User: A tryptophan on a helix stands out in this site, with a second on a strand. The target is a RelE/ParE family toxin from a type II toxin-antitoxin system of Aneurinibacillus aneurinilyticus, and the binder is a nanobody.

Target sequence: MPVAVQWDNKAIKDRDALISDKKLTEQQINDAAADVWNWANQQPYDPGRKPHKLKGKLEGYIGFHINGPYVFILLQESTTITIVRVGDYH

Starting nanobody: QVQLVESGGGLVQAGASLRLSCAASGSISSASIFRAGWYRQAPGKQRELVAAINWNSGGTNYADSVKGRFTISRDRAKNMVYLQMNSLKPEDTAVYYCNFFDTRRRNIDGSWGQGTQVTVSS

How does the nanobody sit?

Expert: Every structure and outcome here comes from computer prediction, with nothing measured experimentally. Numbering runs sequentially along each chain, without an antibody scheme. The binder's CDR3 forms backbone hydrogen bonds with target Val5 and Trp7, while its Phe34, Arg35 and Phe101 rest against target Trp37. Each round modifies the template, meaning the best design so far.

User: The first round is T103N/D109S, in CDR3. Binder Thr103 hydrogen-bonds to target Trp7 and Asn30 and touches Ala33 and Ala34; binder Asp109 rests on target Ala4. What happens?

Expert: The pair is predicted to bind better and becomes the template. Both new side chains only graze the target, but the pose shifts: binder Arg35 gains a salt bridge to target Asp31, and binder Arg104 no longer crowds the like-charged target Arg15. Better charge pairing may explain the gain, though neither substitution can be credited alone.

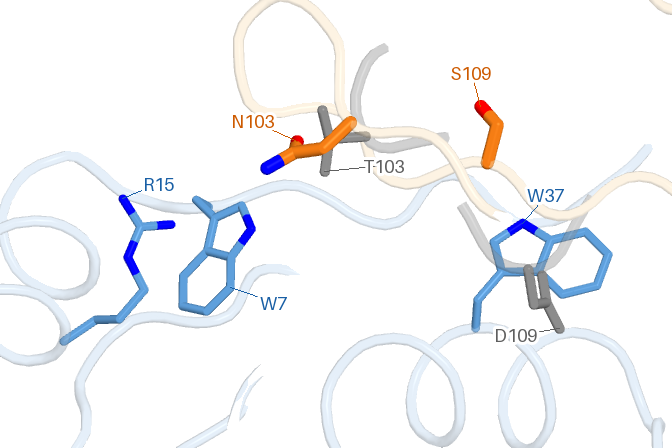
T103N/D109S near target Trp7, Arg15 and Trp37, with old side chains gray, new ones orange and target residues blue. Throughout, dashed lines are the polar contacts of just the one model drawn; only those that persist from model to model count as bonds in the text.

User: Next is N54D/F101A. In CDR2, Asn54 touches target Gln27 and hydrogen-bonds to Asn30; in CDR3, Phe101 lies against target Ala34 and Trp37.

Expert: Predicted binding is far worse. Neither new residue keeps a steady contact, and the nanobody docks differently. Alanine probably cannot replace a ring covering that nonpolar patch, but this pair does not separate the two effects.

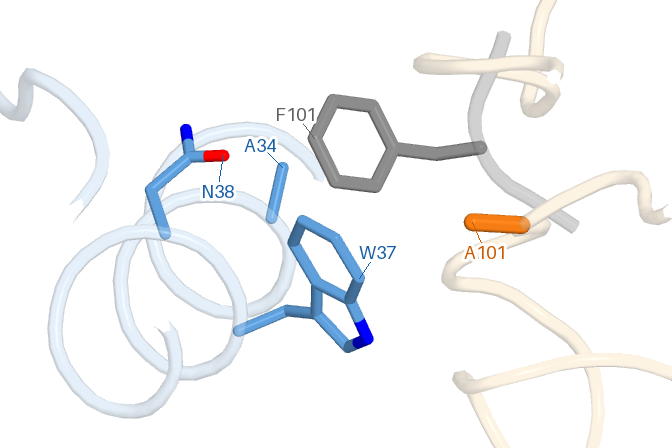
F101A beside target Ala34, Trp37 and Asn38.

User: What about F34W/N61K? Phe34, in CDR1, sits on target Asn30 and Ala34, and Asn61, in CDR2, brushes target Asp31.

Expert: This design is predicted to bind far worse. Binder Trp34 also reaches target Ala33, which binder Ile108 loses, and binder Lys61 lands near target Arg49. Crowding, charge repulsion or both could be responsible.

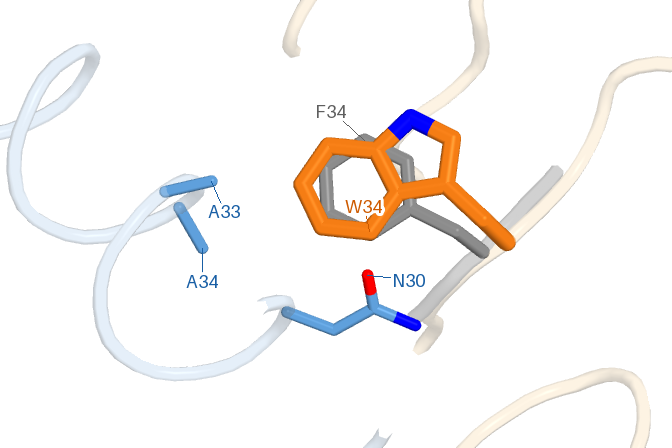
F34W with target Asn30, Ala33 and Ala34.

User: And G59L, where a CDR2 glycine only just reaches target Gln27?

Expert: It is predicted to bind worse. The leucine finds no stable partner and the pose shifts, separating binder Phe34 from target Ala34 and binder Asn54 from target Gln27, despite new framework contacts. Glycine may permit a loop shape that leucine disfavors.

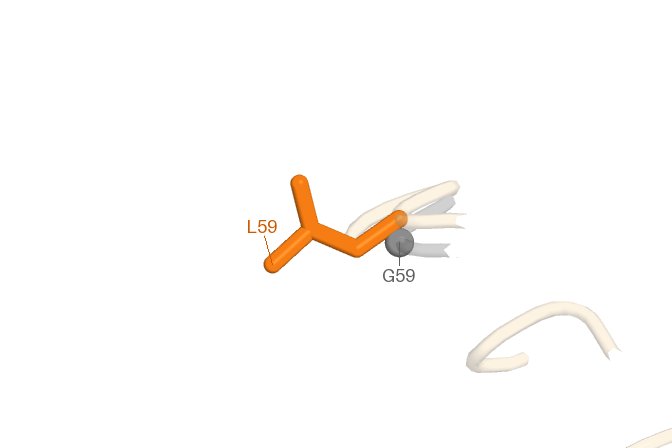
G59L, with no target residue close enough to be drawn.

User: Now N61I/R106K. Binder Asn61 grazes target Asp31. Arg106, in CDR3, pairs its backbone with target Trp7, touches Trp7 and Ile12, and hydrogen-bonds to Asn9.

Expert: The prediction is far worse binding. Binder Lys106 keeps target Trp7 but loses Ile12 and Asn9, and binder Ile61 has no steady contact. The pose shifts, taking binder Ile108 off target Trp37. That rearrangement may matter more than the arginine's lost contacts.

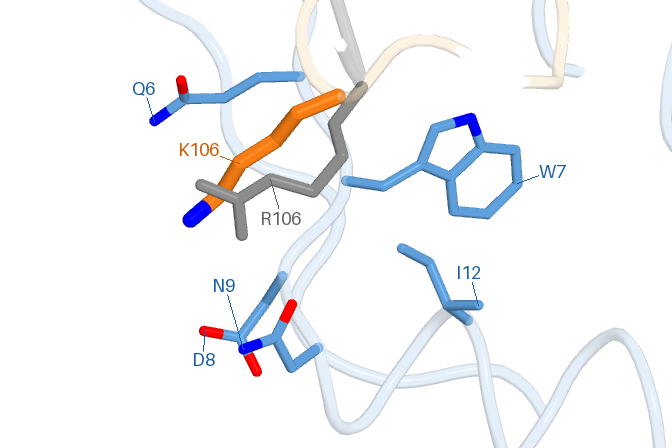
R106K near target Trp7, Asn9 and Ile12.

User: What does F101N do alone, replacing the ring against target Ala34 and Trp37?

Expert: It is predicted to bind far worse. Binder Asn101 merely skims target Val5 and Trp37 in a different pose. Together with the alanine variant, this suggests that the position needs a large hydrophobic side chain.

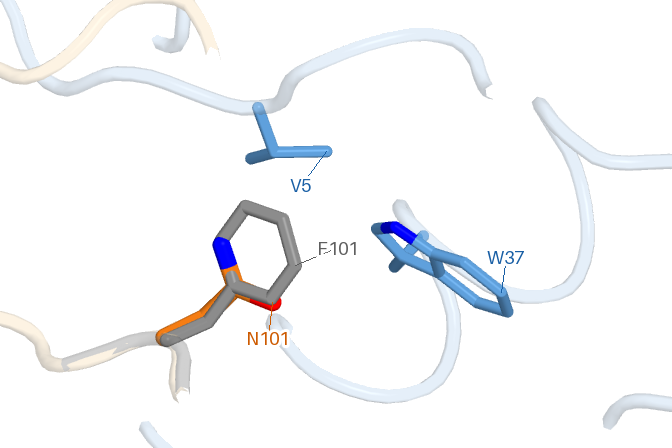
F101N with target Val5 and Trp37.

User: Then N103W/G110T, both in CDR3. Asn103 lightly touches target Trp7 and Arg15, and Gly110 is just within reach of target Trp37.

Expert: Far worse binding is predicted. Binder Trp103 makes broad contact with target Arg15, Ile19, Glu26, Ile29 and Asn30, while binder Thr110 makes none reliably. Binder Arg106 loses target Ile12, and framework Trp112 loses target Gln43. The added bulk may disturb the loop, though the contacts do not clearly explain so large a drop.

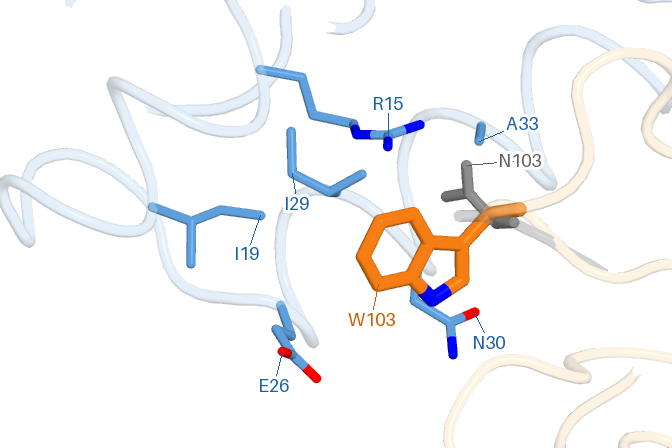
N103W among target Arg15, Ile19, Glu26, Ile29 and Asn30.

User: How about F34H/G110S? Binder Phe34 covers target Asn30 and Ala34, and binder Gly110 skims target Trp37.

Expert: The pair is predicted to bind far worse. Binder His34 trades that packing for a backbone hydrogen bond involving target Asn30. Binder Ser110 meets target Trp37, but binder Arg106 stops packing against target Trp7 and Ile12. The more polar ring may suit this surface poorly, or the serine may strain CDR3.

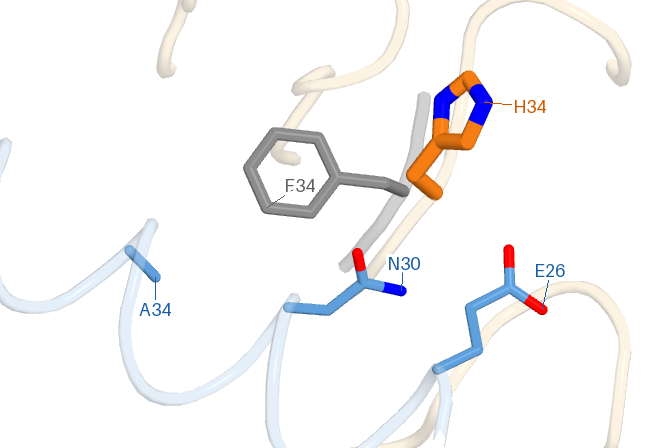
F34H near target Glu26, Asn30 and Ala34.

User: Next comes R35F/I108T. Arg35, in CDR1, forms the salt bridge with target Asp31 and touches Ala34. Ile108, in CDR3, pairs its backbone with target Val5 and nestles among Val5, Trp7, Ala33 and Trp37.

Expert: Binding is expected to be far worse. In a different pose, binder Phe35 moves onto target Ala4, Val5 and Trp37, and binder Thr108 only brushes target Gln6. A charge pair and a hydrophobic anchor disappear together, and either loss could be enough.

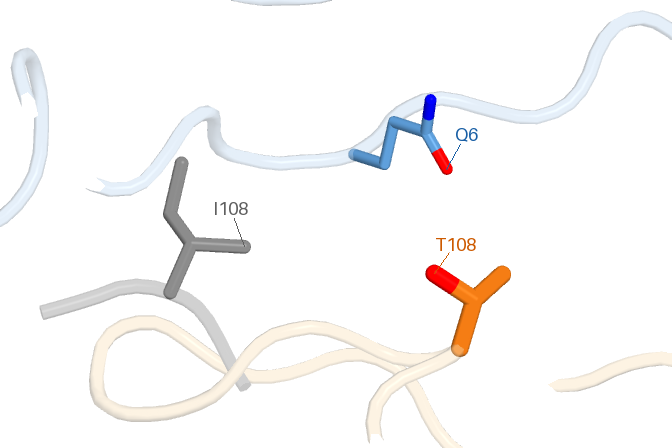
I108T beside target Gln6.

User: And R35Y alone, replacing the partner of target Asp31?

Expert: That is predicted to bind far worse, and no reliable pose emerges, so there are no new contacts to interpret. Tyrosine cannot form the salt bridge, which is a plausible cause.

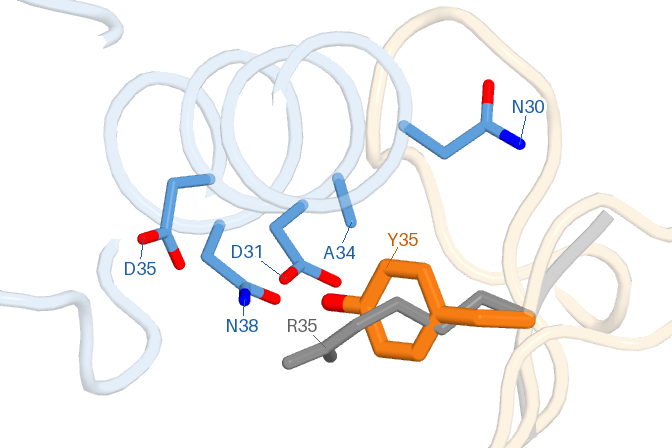
R35Y laid onto the template's pose, near target Asp31 and Ala34.

User: What about R106Y? The arginine has its backbone bond to target Trp7, plus contacts with Trp7, Asn9 and Ile12.

Expert: It is predicted to bind about as well, and the template stays. The tyrosine retains the backbone bond and touches target Ile12, but loses the bond to Asn9. Apparently the backbone matters more here than the positive charge.

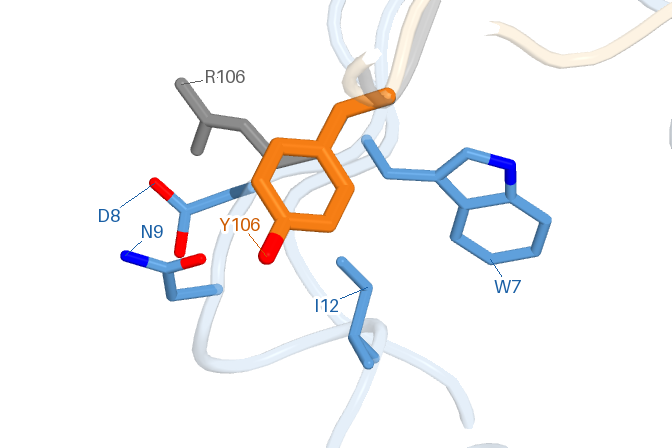
R106Y near target Trp7, Asn9 and Ile12.

User: Now R106G/N107L. Binder Arg106 has those same contacts, and its neighbor Asn107 grazes target Val5 and Gln6.

Expert: This pair is predicted to bind better and is carried forward. Binder Gly106 keeps only the backbone bond to target Trp7, and binder Leu107 lightly touches target Ala4, Val5 and Gln6. The contacts do not explain the gain. Glycine might ease the loop against the strand, but its effect is not isolated.

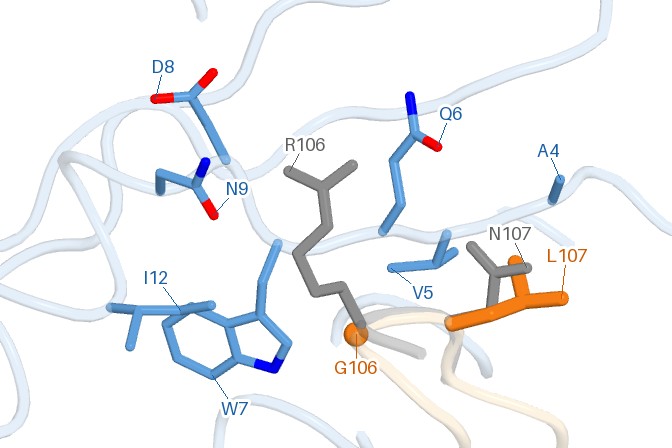
R106G/N107L along target Ala4 to Asn9, with Ile12 nearby.

User: What about N54D by itself? In this template, binder Asn54 just rests against target Gln27.

Expert: Predicted binding is better, making this the new template. Binder Asp54 keeps target Gln27 and hydrogen-bonds to Asn30, while binder Asn61 gains a hydrogen bond to target Asp31. These bonds seem to outweigh the nearby negative charge of target Glu26. The result also points to F101A as the main problem in the earlier pair, although the template differed.

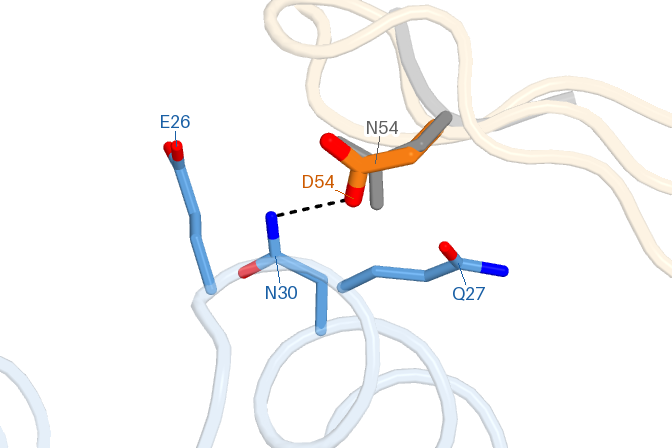
N54D with target Glu26, Gln27 and Asn30.

User: Then N61H/G110I. Binder Asn61 now bonds to target Asp31, and binder Gly110 still skims target Trp37.

Expert: The design is predicted to bind worse. Binder Ile110 settles against target Trp37, but binder His61 holds no steady contact. The lost hydrogen bond may be the cost, or position 110 may tolerate side chains poorly.

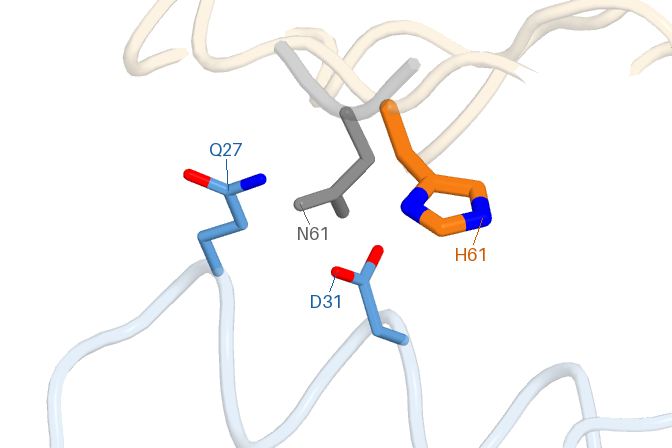
N61H near target Gln27 and Asp31.

User: And I108Y, at the isoleucine tucked among target Val5, Trp7, Ala33 and Trp37?

Expert: It is predicted to bind far worse. The tyrosine keeps the backbone bond to target Val5 and adds a hydrogen bond to Trp7, yet loses Trp37, and binder Phe34 comes off target Ala34. This hollow probably fits a compact, branched hydrophobic group better than a long ring.

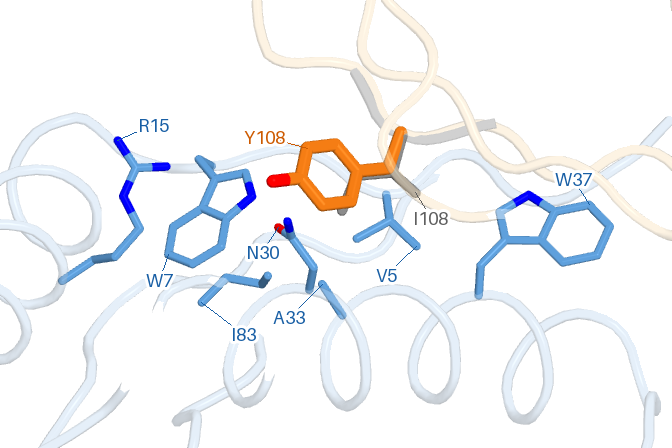
I108Y among target Val5, Trp7, Ala33 and Trp37.

User: What happens with F34T/R35N? Binder Phe34 lies on target Asn30 and Ala34, and binder Arg35 pairs with target Asp31.

Expert: Predicted binding becomes far worse. The nanobody docks differently, with both new residues only glancing off target Trp37, and binder Asn35 also brushing target Ala4 and Val5. Without the ring and the charge, CDR1 likely loses its hold on the helix.

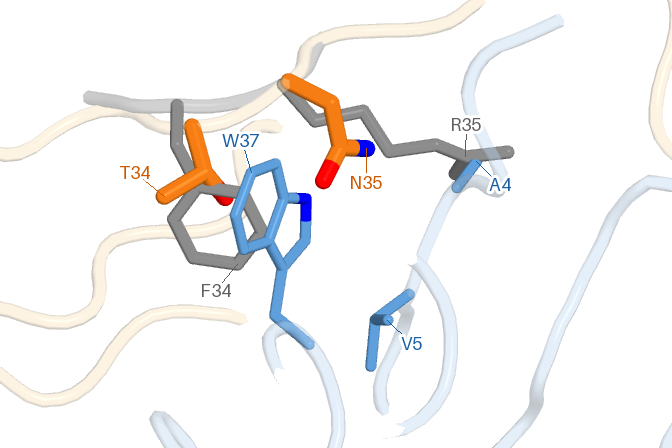
F34T/R35N with target Ala4, Val5 and Trp37.

User: Next is L107F. The leucine lightly touches target Ala4, Val5 and Gln6.

Expert: Predicted binding is essentially unchanged, so leucine stays. The ring lies against target Gln6, a contact that seems to add little.

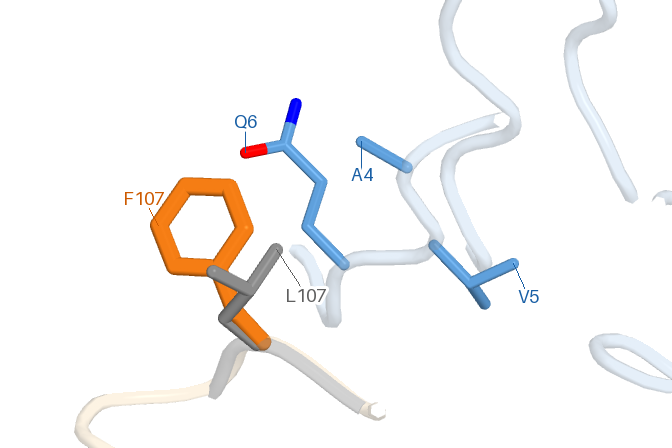
L107F beside target Ala4, Val5 and Gln6.

User: And L107E, putting a charge beside those same residues?

Expert: It is predicted to bind about the same as the template, which is kept. Glutamate makes the same faint contacts. Tolerance of aliphatic, aromatic and acidic groups suggests that this side chain mostly faces solvent.

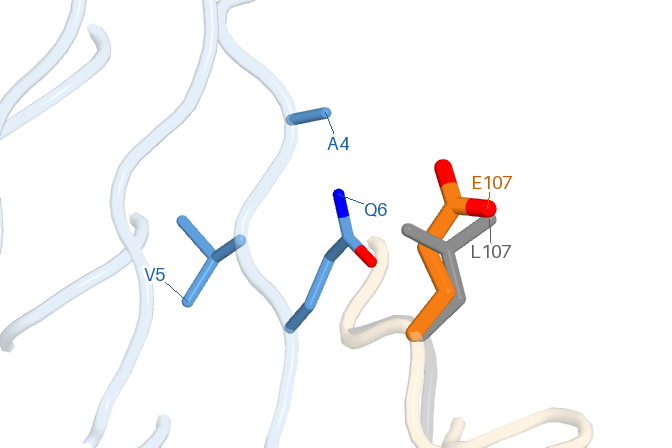
L107E beside target Ala4, Val5 and Gln6.

User: What about D54E? Binder Asp54 touches target Gln27 and bonds to Asn30, close to Glu26.

Expert: It is predicted to bind worse. Glutamate keeps the bond to target Asn30, but its charge now approaches both Glu26 and Asp31. Binder Asn56 and Asn61 lose their respective hydrogen bonds to those acids. The extra methylene probably pushes the charge too far into an acidic patch.

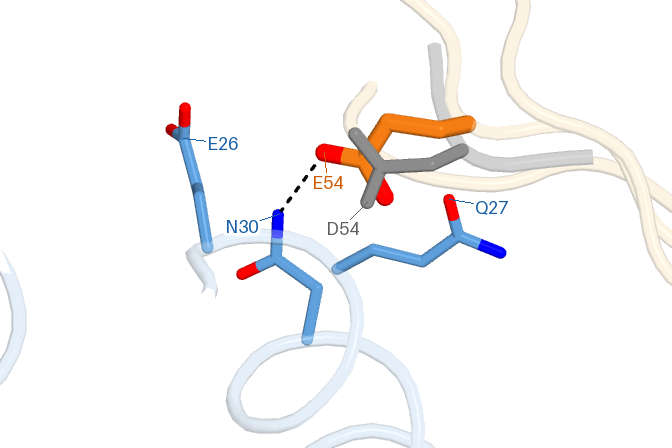
D54E with target Glu26, Gln27 and Asn30.

User: Which design is best overall, and what does this target want?

Expert: The best carries N54D/T103N/R106G/N107L/D109S. It is predicted to bind far better than the start, with a confidently modelled interface.

Final nanobody: QVQLVESGGGLVQAGASLRLSCAASGSISSASIFRAGWYRQAPGKQRELVAAIDWNSGGTNYADSVKGRFTISRDRAKNMVYLQMNSLKPEDTAVYYCNFFDNRRGLISGSWGQGTQVTVSS

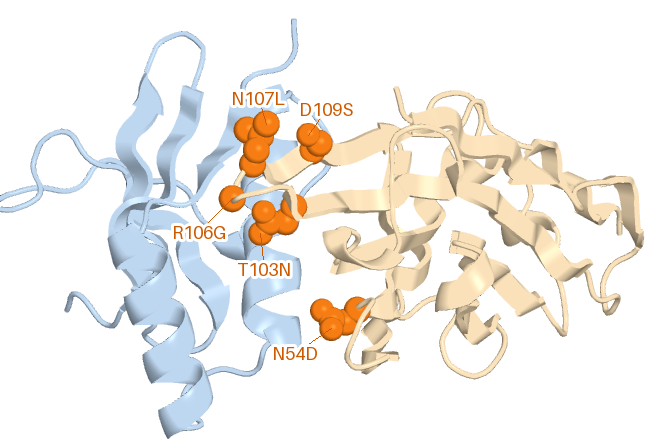
The final complex, with the target pale blue, the binder pale orange and side chains that differ from the start as orange spheres.

The predictions favor a CDR3 whose backbone pairs with target Val5 and Trp7 through binder positions 108 and 106. The side chains at 106 and 107 can vary considerably. The hydrophobic core is stricter: a compact isoleucine at binder 108 between the target's tryptophans, and phenylalanine at binder 101 over target Ala34 and Trp37.

Along the helix, they favor binder Arg35 opposite target Asp31 and a short aspartate at binder 54 bonding to target Asn30. Binder Phe34, Asn61 and Gly110 also look worth keeping, though each was only replaced alongside another substitution.

They disfavor removing the charge at binder 35, shrinking 101, putting tyrosine at 108, lengthening the acid at 54 and replacing Gly59 with leucine. Added contacts are not enough when the modelled design gives up these anchors.